# A nanobody interface on a MarR family regulator

A cysteine in a β-strand marks this site on the target, a MarR family transcriptional regulator. In the starting design, the nanobody's CDR3 hydrogen-bonds to that cysteine, backbone to backbone, while CDR2 rests against a helix and framework residues meet the end of another.

Target sequence: MTITPARTQRKPDRAQRKSGIRGTTSFLFVQVARRHRKRAGELLGELGLHLGQEMILEALWTRGALSQSELAEHAGVRRATMTVALRPLEKAGLIERTCDPDDLRIMRVVATEKSLTLRPKVYAAWGKLNQEMISGLDPDERRTFERVLRKVRNSLRDHTT

Starting nanobody: QVQLVESGGGLVQAGGSLRLSCAASGFTFPPDIAWWYRQAPGKEREWVAAIFPSSGLTWYADSVKGRFTISRDNAKNTVYLQMNSLKPEDTAVYYCNVIVRSSSGILFYYWGQGTQVTVSA

Here is the predicted structure of the unmutated complex.
Amino acid sequence: MTITPARTQRKPDRAQRKSGIRGTTSFLFVQVARRHRKRAGELLGELGLHLGQEMILEALWTRGALSQSELAEHAGVRRATMTVALRPLEKAGLIERTCDPDDLRIMRVVATEKSLTLRPKVYAAWGKLNQEMISGLDPDERRTFERVLRKVRNSLRDHTT
Amino acid sequence: QVQLVESGGGLVQAGGSLRLSCAASGFTFPPDIAWWYRQAPGKEREWVAAIFPSSGLTWYADSVKGRFTISRDNAKNTVYLQMNSLKPEDTAVYYCNVIVRSSSGILFYYWGQGTQVTVSA
């Protein structure tokens, strides 16, 4: 990918209306996804969480003790990536590792009691993010947006695995 | 040796109630965490309810909130699940699970053998 010119000033509307890649609906989706990710990171950062860690905690809150493989599968990442993501949560006392008494190599992750104090705050942060995202949409637009997002998600589902 | 023995399952009509018991031995009660899971045939295991013995804090899956109550009796080394207003969707094998911290500080998880709950329409 060639990014030139990197120092050219552009108005957002002008850049969004250009032909080529920048003129596609797919590029608009990338711009929306980047802004959504950035805002999610800010809101979760106020809770001491990196983006993605709230999903790990939610999986544990809803499913109980899970292996690292089960957590990685739920998150759609490799096991090694999940191992790295878990260390800060463990250091913060939000998760713990448990072992199978018959084989110490078999382990499951559990959410701690401390993590439950974050649960309502995590849900509030996602609720705020959702409200900010839809704030400029009227009720008909909100219904249409959700419907078409589901269609687009389904269209892309089968091409990755 | 830690042992968990579930009991109290059975067949009940929709709208009925059952109380499940999980009798525990082999460690100093209460455990660090106790909870109930269930698994219906062909479905993934799902969490139902949990109790944190140090605080007494309880929490429930949305599907059972308001209908099920987890509790404990430390004198009997037993964890309970009171299930009210039962629905056919609650049909499953119910498992007790505990997390226990060893003297070395390592947490161990233990499962019971399960007890069948069948709710007829």

All structures and binding outcomes described here come from computation rather than experiment. Residues are numbered sequentially along each chain, not by an antibody scheme. Each step applies its edits to the best design so far, called the parent.

## CDR1 and the neighbouring loops

If D32K is made in CDR1, binding is predicted to be better. The binder's Asp32 has no stable partner, whereas Lys32 forms a salt bridge with the target's Glu96. A longer, positive side chain plausibly suits this acidic strand residue, and the edit is carried forward.

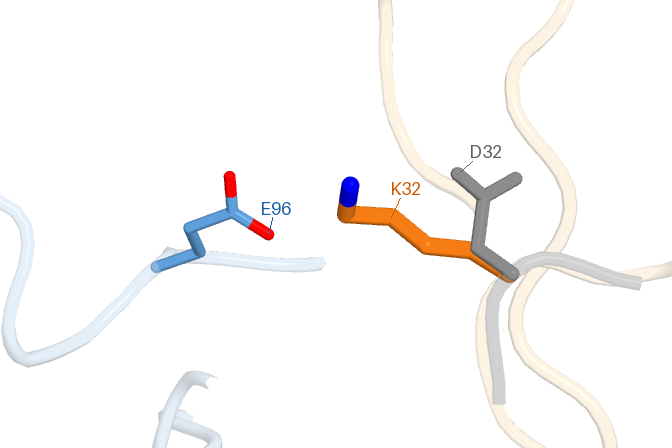
D32K beside the target's Glu96, with the old side chain in gray, the new one in orange and the target residue in blue. These views use one predicted model apiece and draw its polar contacts as dashes; the text counts only contacts that most of the models share.

In comparison to the parent, the binder carrying I33T/S55F shows a loss of predicted affinity. In CDR1, Thr33 gives up the packing of Ile33 against the target's Val110. In CDR2, Phe55 lacks the hydroxyl through which Ser55 hydrogen-bonds to the target's Glu113. Either loss could matter, and new framework contacts apparently do not compensate.

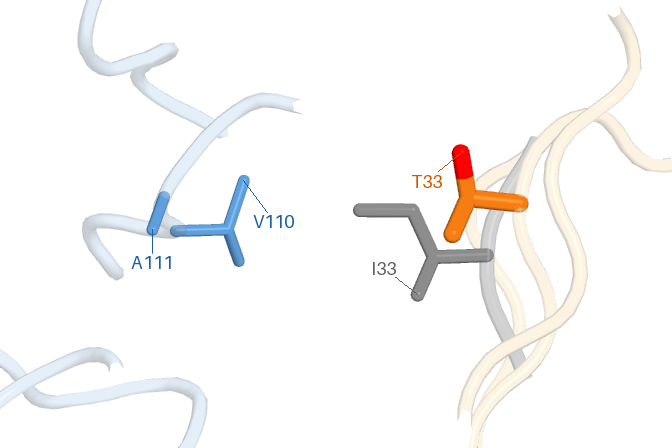
I33T with the target's Val110 and Ala111.

The CDR3 variant R101D/I106L is modelled as a looser binder than the parent. The binder's Leu106 lies against the target's Cys99, as isoleucine does, but Asp101 loses the glancing contact of Arg101 with the target's Glu96. An acid may be unwelcome near that glutamate, although the binder's Ile33 and Leu57 also lose packing.

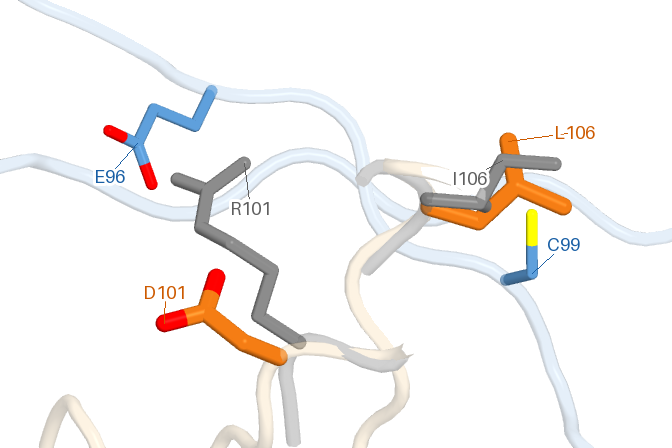
R101D/I106L with the target's Glu96 and Cys99.

## The CDR2 helix contact and the CDR3 strand

What P53L/L57F does in CDR2 is boost predicted binding, and the pair joins the parent. Position 53 has no lasting target contact before or after. Phe57, like the leucine it replaces, rests on the target's Glu113 and Leu116. The broader ring may cover this helix better, but removing the proline could also reshape the loop, so neither edit can be credited alone.

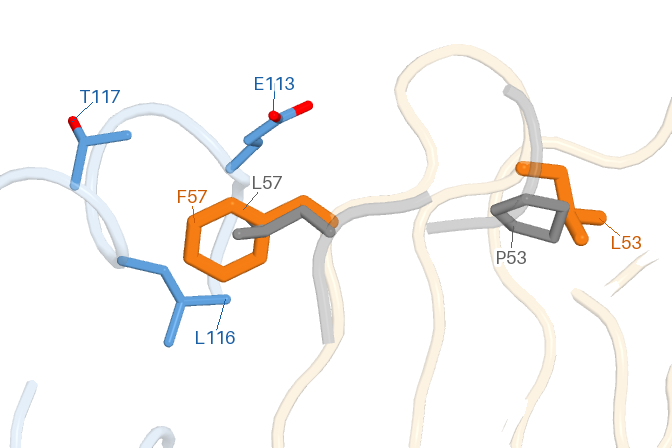
P53L/L57F with the target's Glu113, Leu116 and Thr117.

Computed against the parent, L107P/Y109F is negative for binding. Both CDR3 positions keep their backbone hydrogen bonds to the target's Cys99, and Pro107 still meets the target's Glu96 and Thr98. Phe109 stays against the target's Arg108 but loses the tyrosine's packing along Thr98, Cys99 and Asp100, suggesting that the loop sits less snugly.

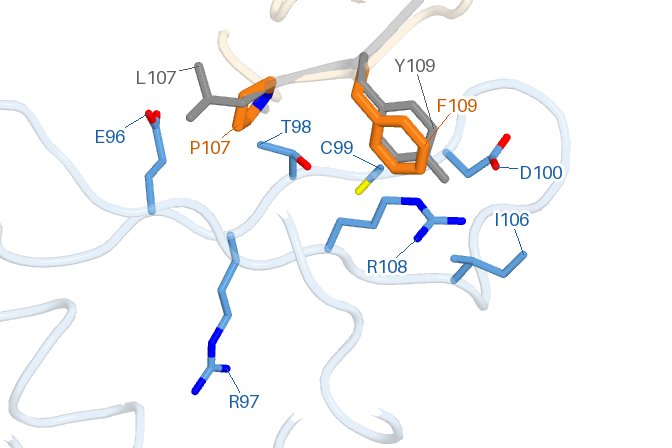
L107P/Y109F with the target's Glu96 to Asp100, Ile106 and Arg108.

There is reason to expect that P31I/T58P makes binding neither stronger nor weaker. Neither position, in CDR1 and CDR2 respectively, engages the target consistently with its old or new side chain. The parent is retained.

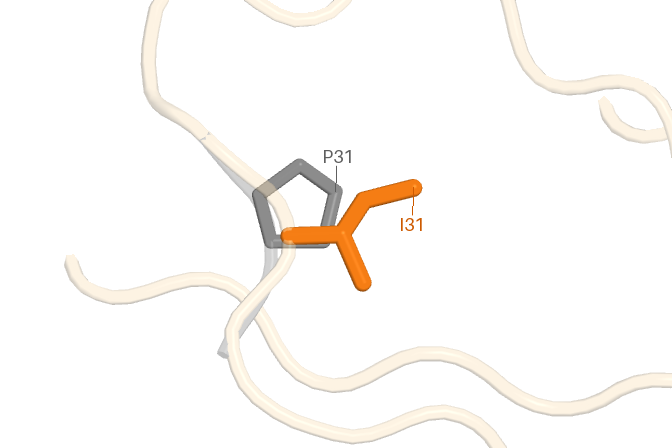
P31I, with no target residue close enough to be drawn.

If L107G/Y109H is made, binding is expected to be poorer. The backbone bonds to the target's Cys99 survive, but glycine has no side chain to lay over the target's Glu96 and Thr98. His109 hydrogen-bonds to that threonine and still touches the target's Arg108, while losing the rest of the tyrosine's packing. Backbone pairing thus seems to need support from side chains.

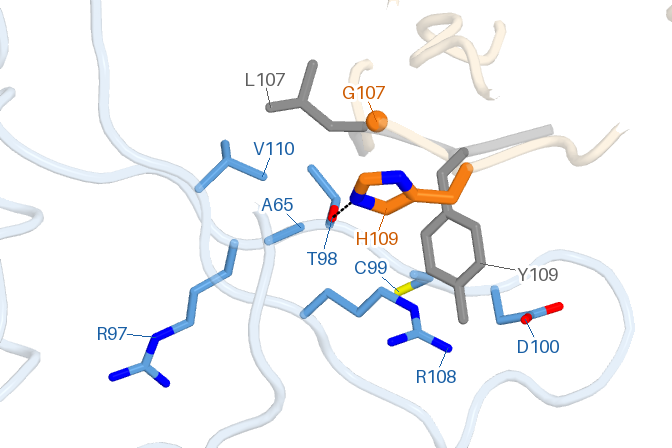
L107G/Y109H with target residues including Thr98, Cys99, Asp100 and Arg108.

Compared with the parent, the binder carrying Y109F alone shows essentially no change in predicted affinity, and the edit is not kept. Phenylalanine reproduces the tyrosine's packing and backbone bond, so the hydroxyl appears dispensable. This implicates Pro107, alone or in combination, in the earlier loss with L107P/Y109F.

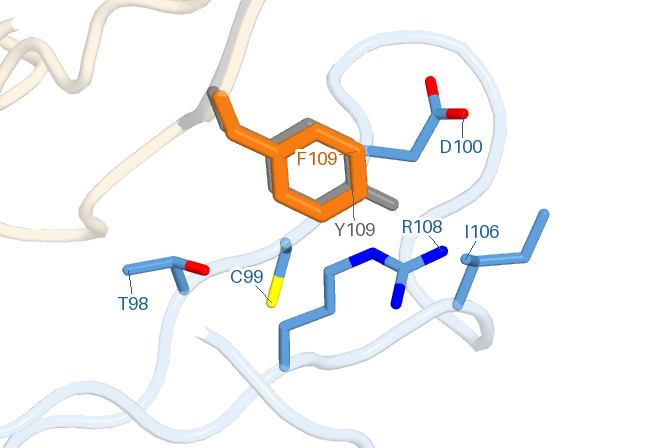
Y109F with the target's Thr98, Cys99, Asp100, Ile106 and Arg108.

## The rim and centre of the strand surface

The variant I33Q/T58P is modelled as a tighter binder and becomes the parent. In CDR1, Ile33 by now only grazes the target's Val110, and Gln33 brushes Glu96 and Ala111 as well. Pro58 makes no persistent contact. The neutral result of P31I/T58P points tentatively to the glutamine, but it is not tested alone, and such light contacts do not explain the gain.

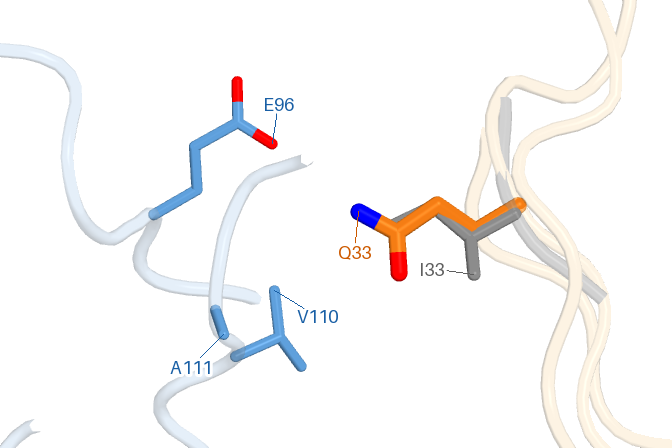
I33Q with the target's Glu96, Val110 and Ala111.

The effect of Y109P is to reduce predicted binding. Pro109 touches the target's Cys99 and Pro101, but loses the backbone bond to Cys99 and the packing against Thr98, Asp100 and Arg108. Proline has no amide hydrogen to donate, which probably disrupts strand pairing here. The binder's Ile99 and Ile106 also lose their packing.

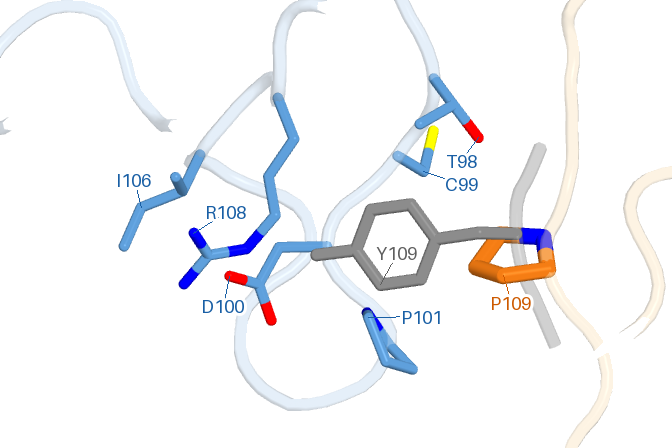
Y109P with the target's Thr98 to Pro101, Ile106 and Arg108.

## The aromatic contacts of CDR2 and CDR3

Computed against the parent, F52D/F108Y is strongly negative for binding. In the parent, Phe52 of CDR2 covers the target's Thr112, Glu113 and Leu116, while Phe108 of CDR3 sits among the target's Cys99, Asp100, Pro101 and Leu104. Neither replacement holds a contact, and the nanobody shifts on the target. Aspartate is a poor match for a leucine and a glutamate, and the added hydroxyl may not fit, but the step cannot separate these effects.

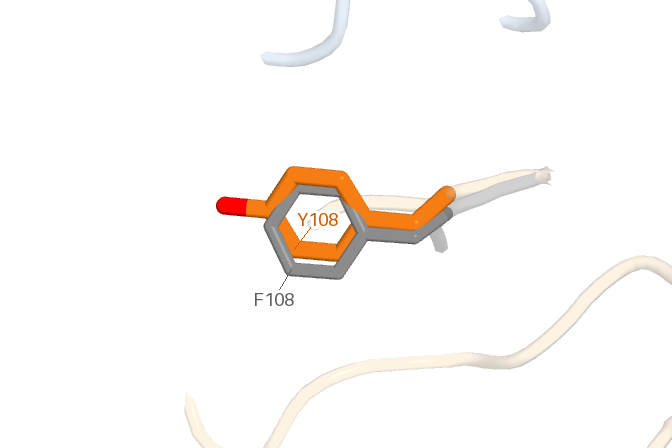
F108Y, with the old binder laid onto the new pose and no target residue near enough to be drawn.

There is reason to expect that F108K/Y110E makes binding much weaker. Lys108 only skims the target's Thr98, Cys99 and Leu104, and Glu110 loses the contact of Tyr110 with the target's Pro101. Flexible, charged side chains seem poor substitutes for rings against the nonpolar parts of this target loop.

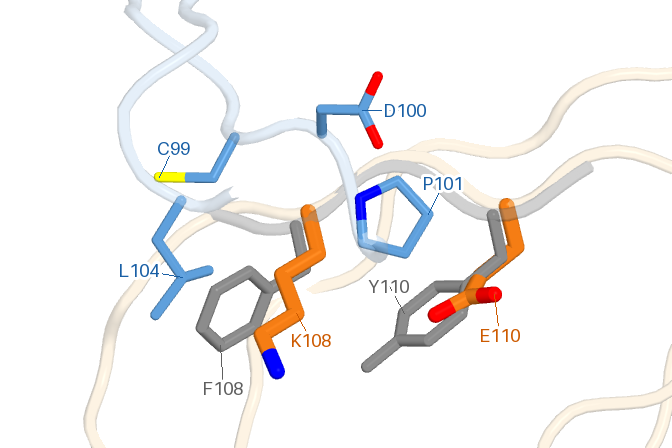
F108K/Y110E with the target's Cys99, Asp100, Pro101 and Leu104.

If W59N is made in CDR2, binding is predicted to be poorer. Asn59 hydrogen-bonds to the target's Arg119 and to the backbone of its Trp61, but forfeits the tryptophan's contact with Leu116. The binder's Trp35 also leaves the target's Ala65. The new polar bonds apparently do not repay the lost hydrophobic burial.

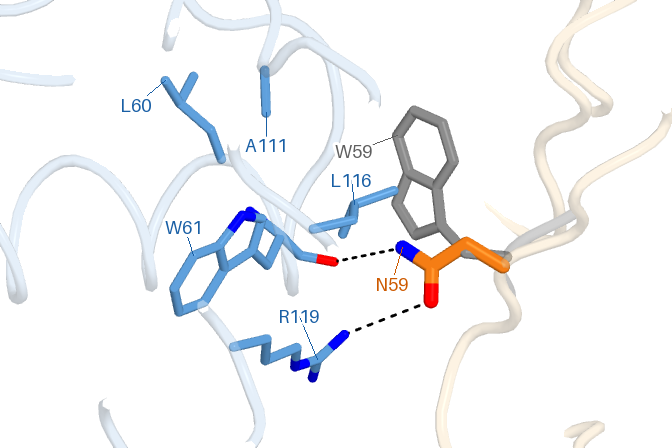
W59N with the target's Leu60, Trp61, Ala111, Leu116 and Arg119.

## Around the target's Glu113, Thr98 and Arg108

Relative to the parent, the binder carrying S55D/I99T loses predicted affinity. Asp55 replaces a hydrogen bond to the target's Glu113 with a nearby like charge. In CDR3, Ile99 lies against the target's Thr98 and Val110, whereas the smaller Thr99 scarcely reaches Thr98. Both repulsion and lost packing are plausible causes.

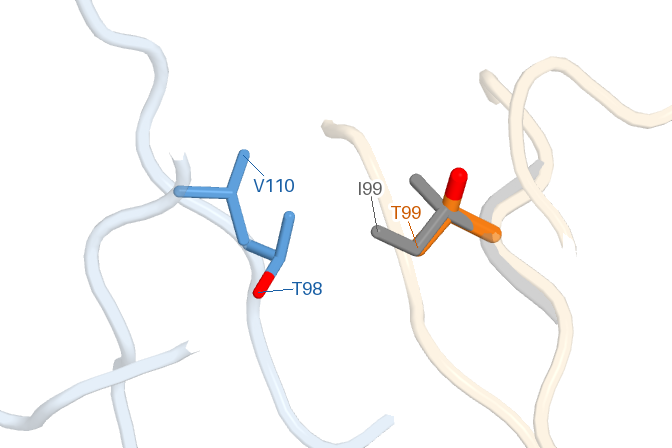
I99T with the target's Thr98 and Val110.

The variant Q33F/Y109N is modelled as a far looser binder than the parent. Phe33 gains packing against the target's Val110. Asn109 keeps the backbone bond to the target's Cys99 and hydrogen-bonds to Thr98, but supplies none of the tyrosine's packing, including that against Arg108. This loss may be responsible, although a bulky ring at position 33 could contribute.

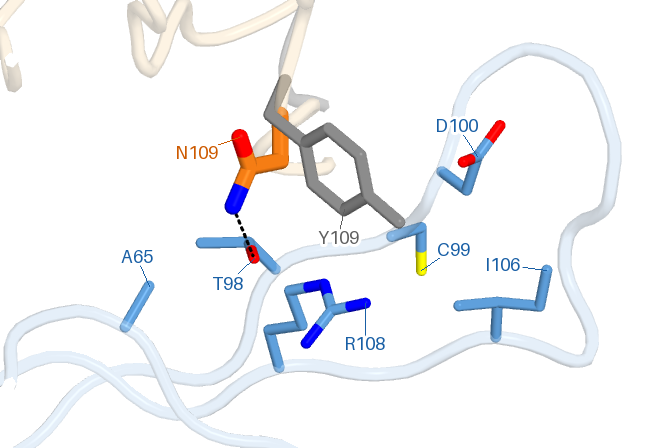
Y109N with target residues including Thr98, Cys99, Asp100 and Arg108.

What Y109E does is leave predicted binding about as it is, so the parent stands. Glu109 preserves the backbone bond to the target's Cys99, both packs against and hydrogen-bonds to Thr98, and forms a salt bridge with Arg108. Charge pairing seems to make up for the missing ring.

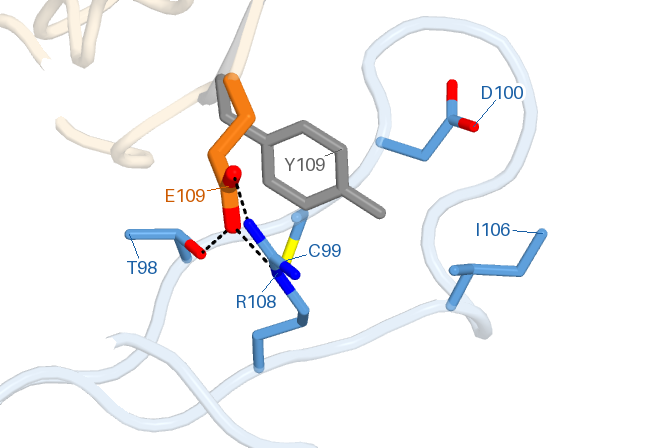
Y109E with the target's Thr98, Cys99, Asp100, Ile106 and Arg108.

## The interface as a whole

The best design carries D32K/I33Q/P53L/L57F/T58P. It is predicted to bind far better than the starting nanobody, and its interface is modelled with confidence.

Final nanobody: QVQLVESGGGLVQAGGSLRLSCAASGFTFPPKQAWWYRQAPGKEREWVAAIFLSSGFPWYADSVKGRFTISRDNAKNTVYLQMNSLKPEDTAVYYCNVIVRSSSGILFYYWGQGTQVTVSA

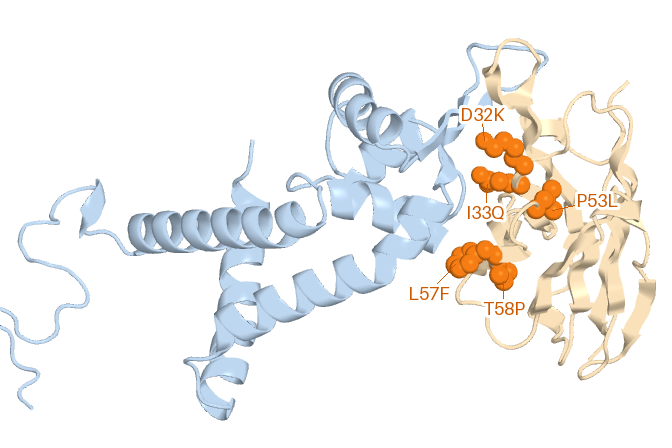
The final complex, with the target in pale blue, the binder in pale orange and side chains that differ from the start as orange spheres.

The predictions favor a CDR3 that pairs with the backbone of the target's Cys99 through positions 107 and 109, supported by nonpolar packing from the binder's Ile99, Leu107, Phe108 and Tyr110. Position 109 accepts tyrosine, phenylalanine or glutamate, each able to keep that pairing while engaging the target's Thr98 and Arg108.

On the helix, they favor aromatic side chains at binder positions 52, 57 and 59 around the target's Leu116, with a small, neutral hydrogen-bond donor at 55 facing Glu113. In CDR1, they favor lysine at 32 opposite the target's Glu96 and, less certainly, glutamine at 33. The binder's Trp35, Tyr37, Trp47 and Asn97 also contact the target but are never varied.

Single edits argue against proline at 109 and against exchanging Trp59 for asparagine. Paired edits further caution against acids near the target's Glu96 or Glu113, proline or glycine at 107, and charged replacements for the rings at 52, 108 and 110.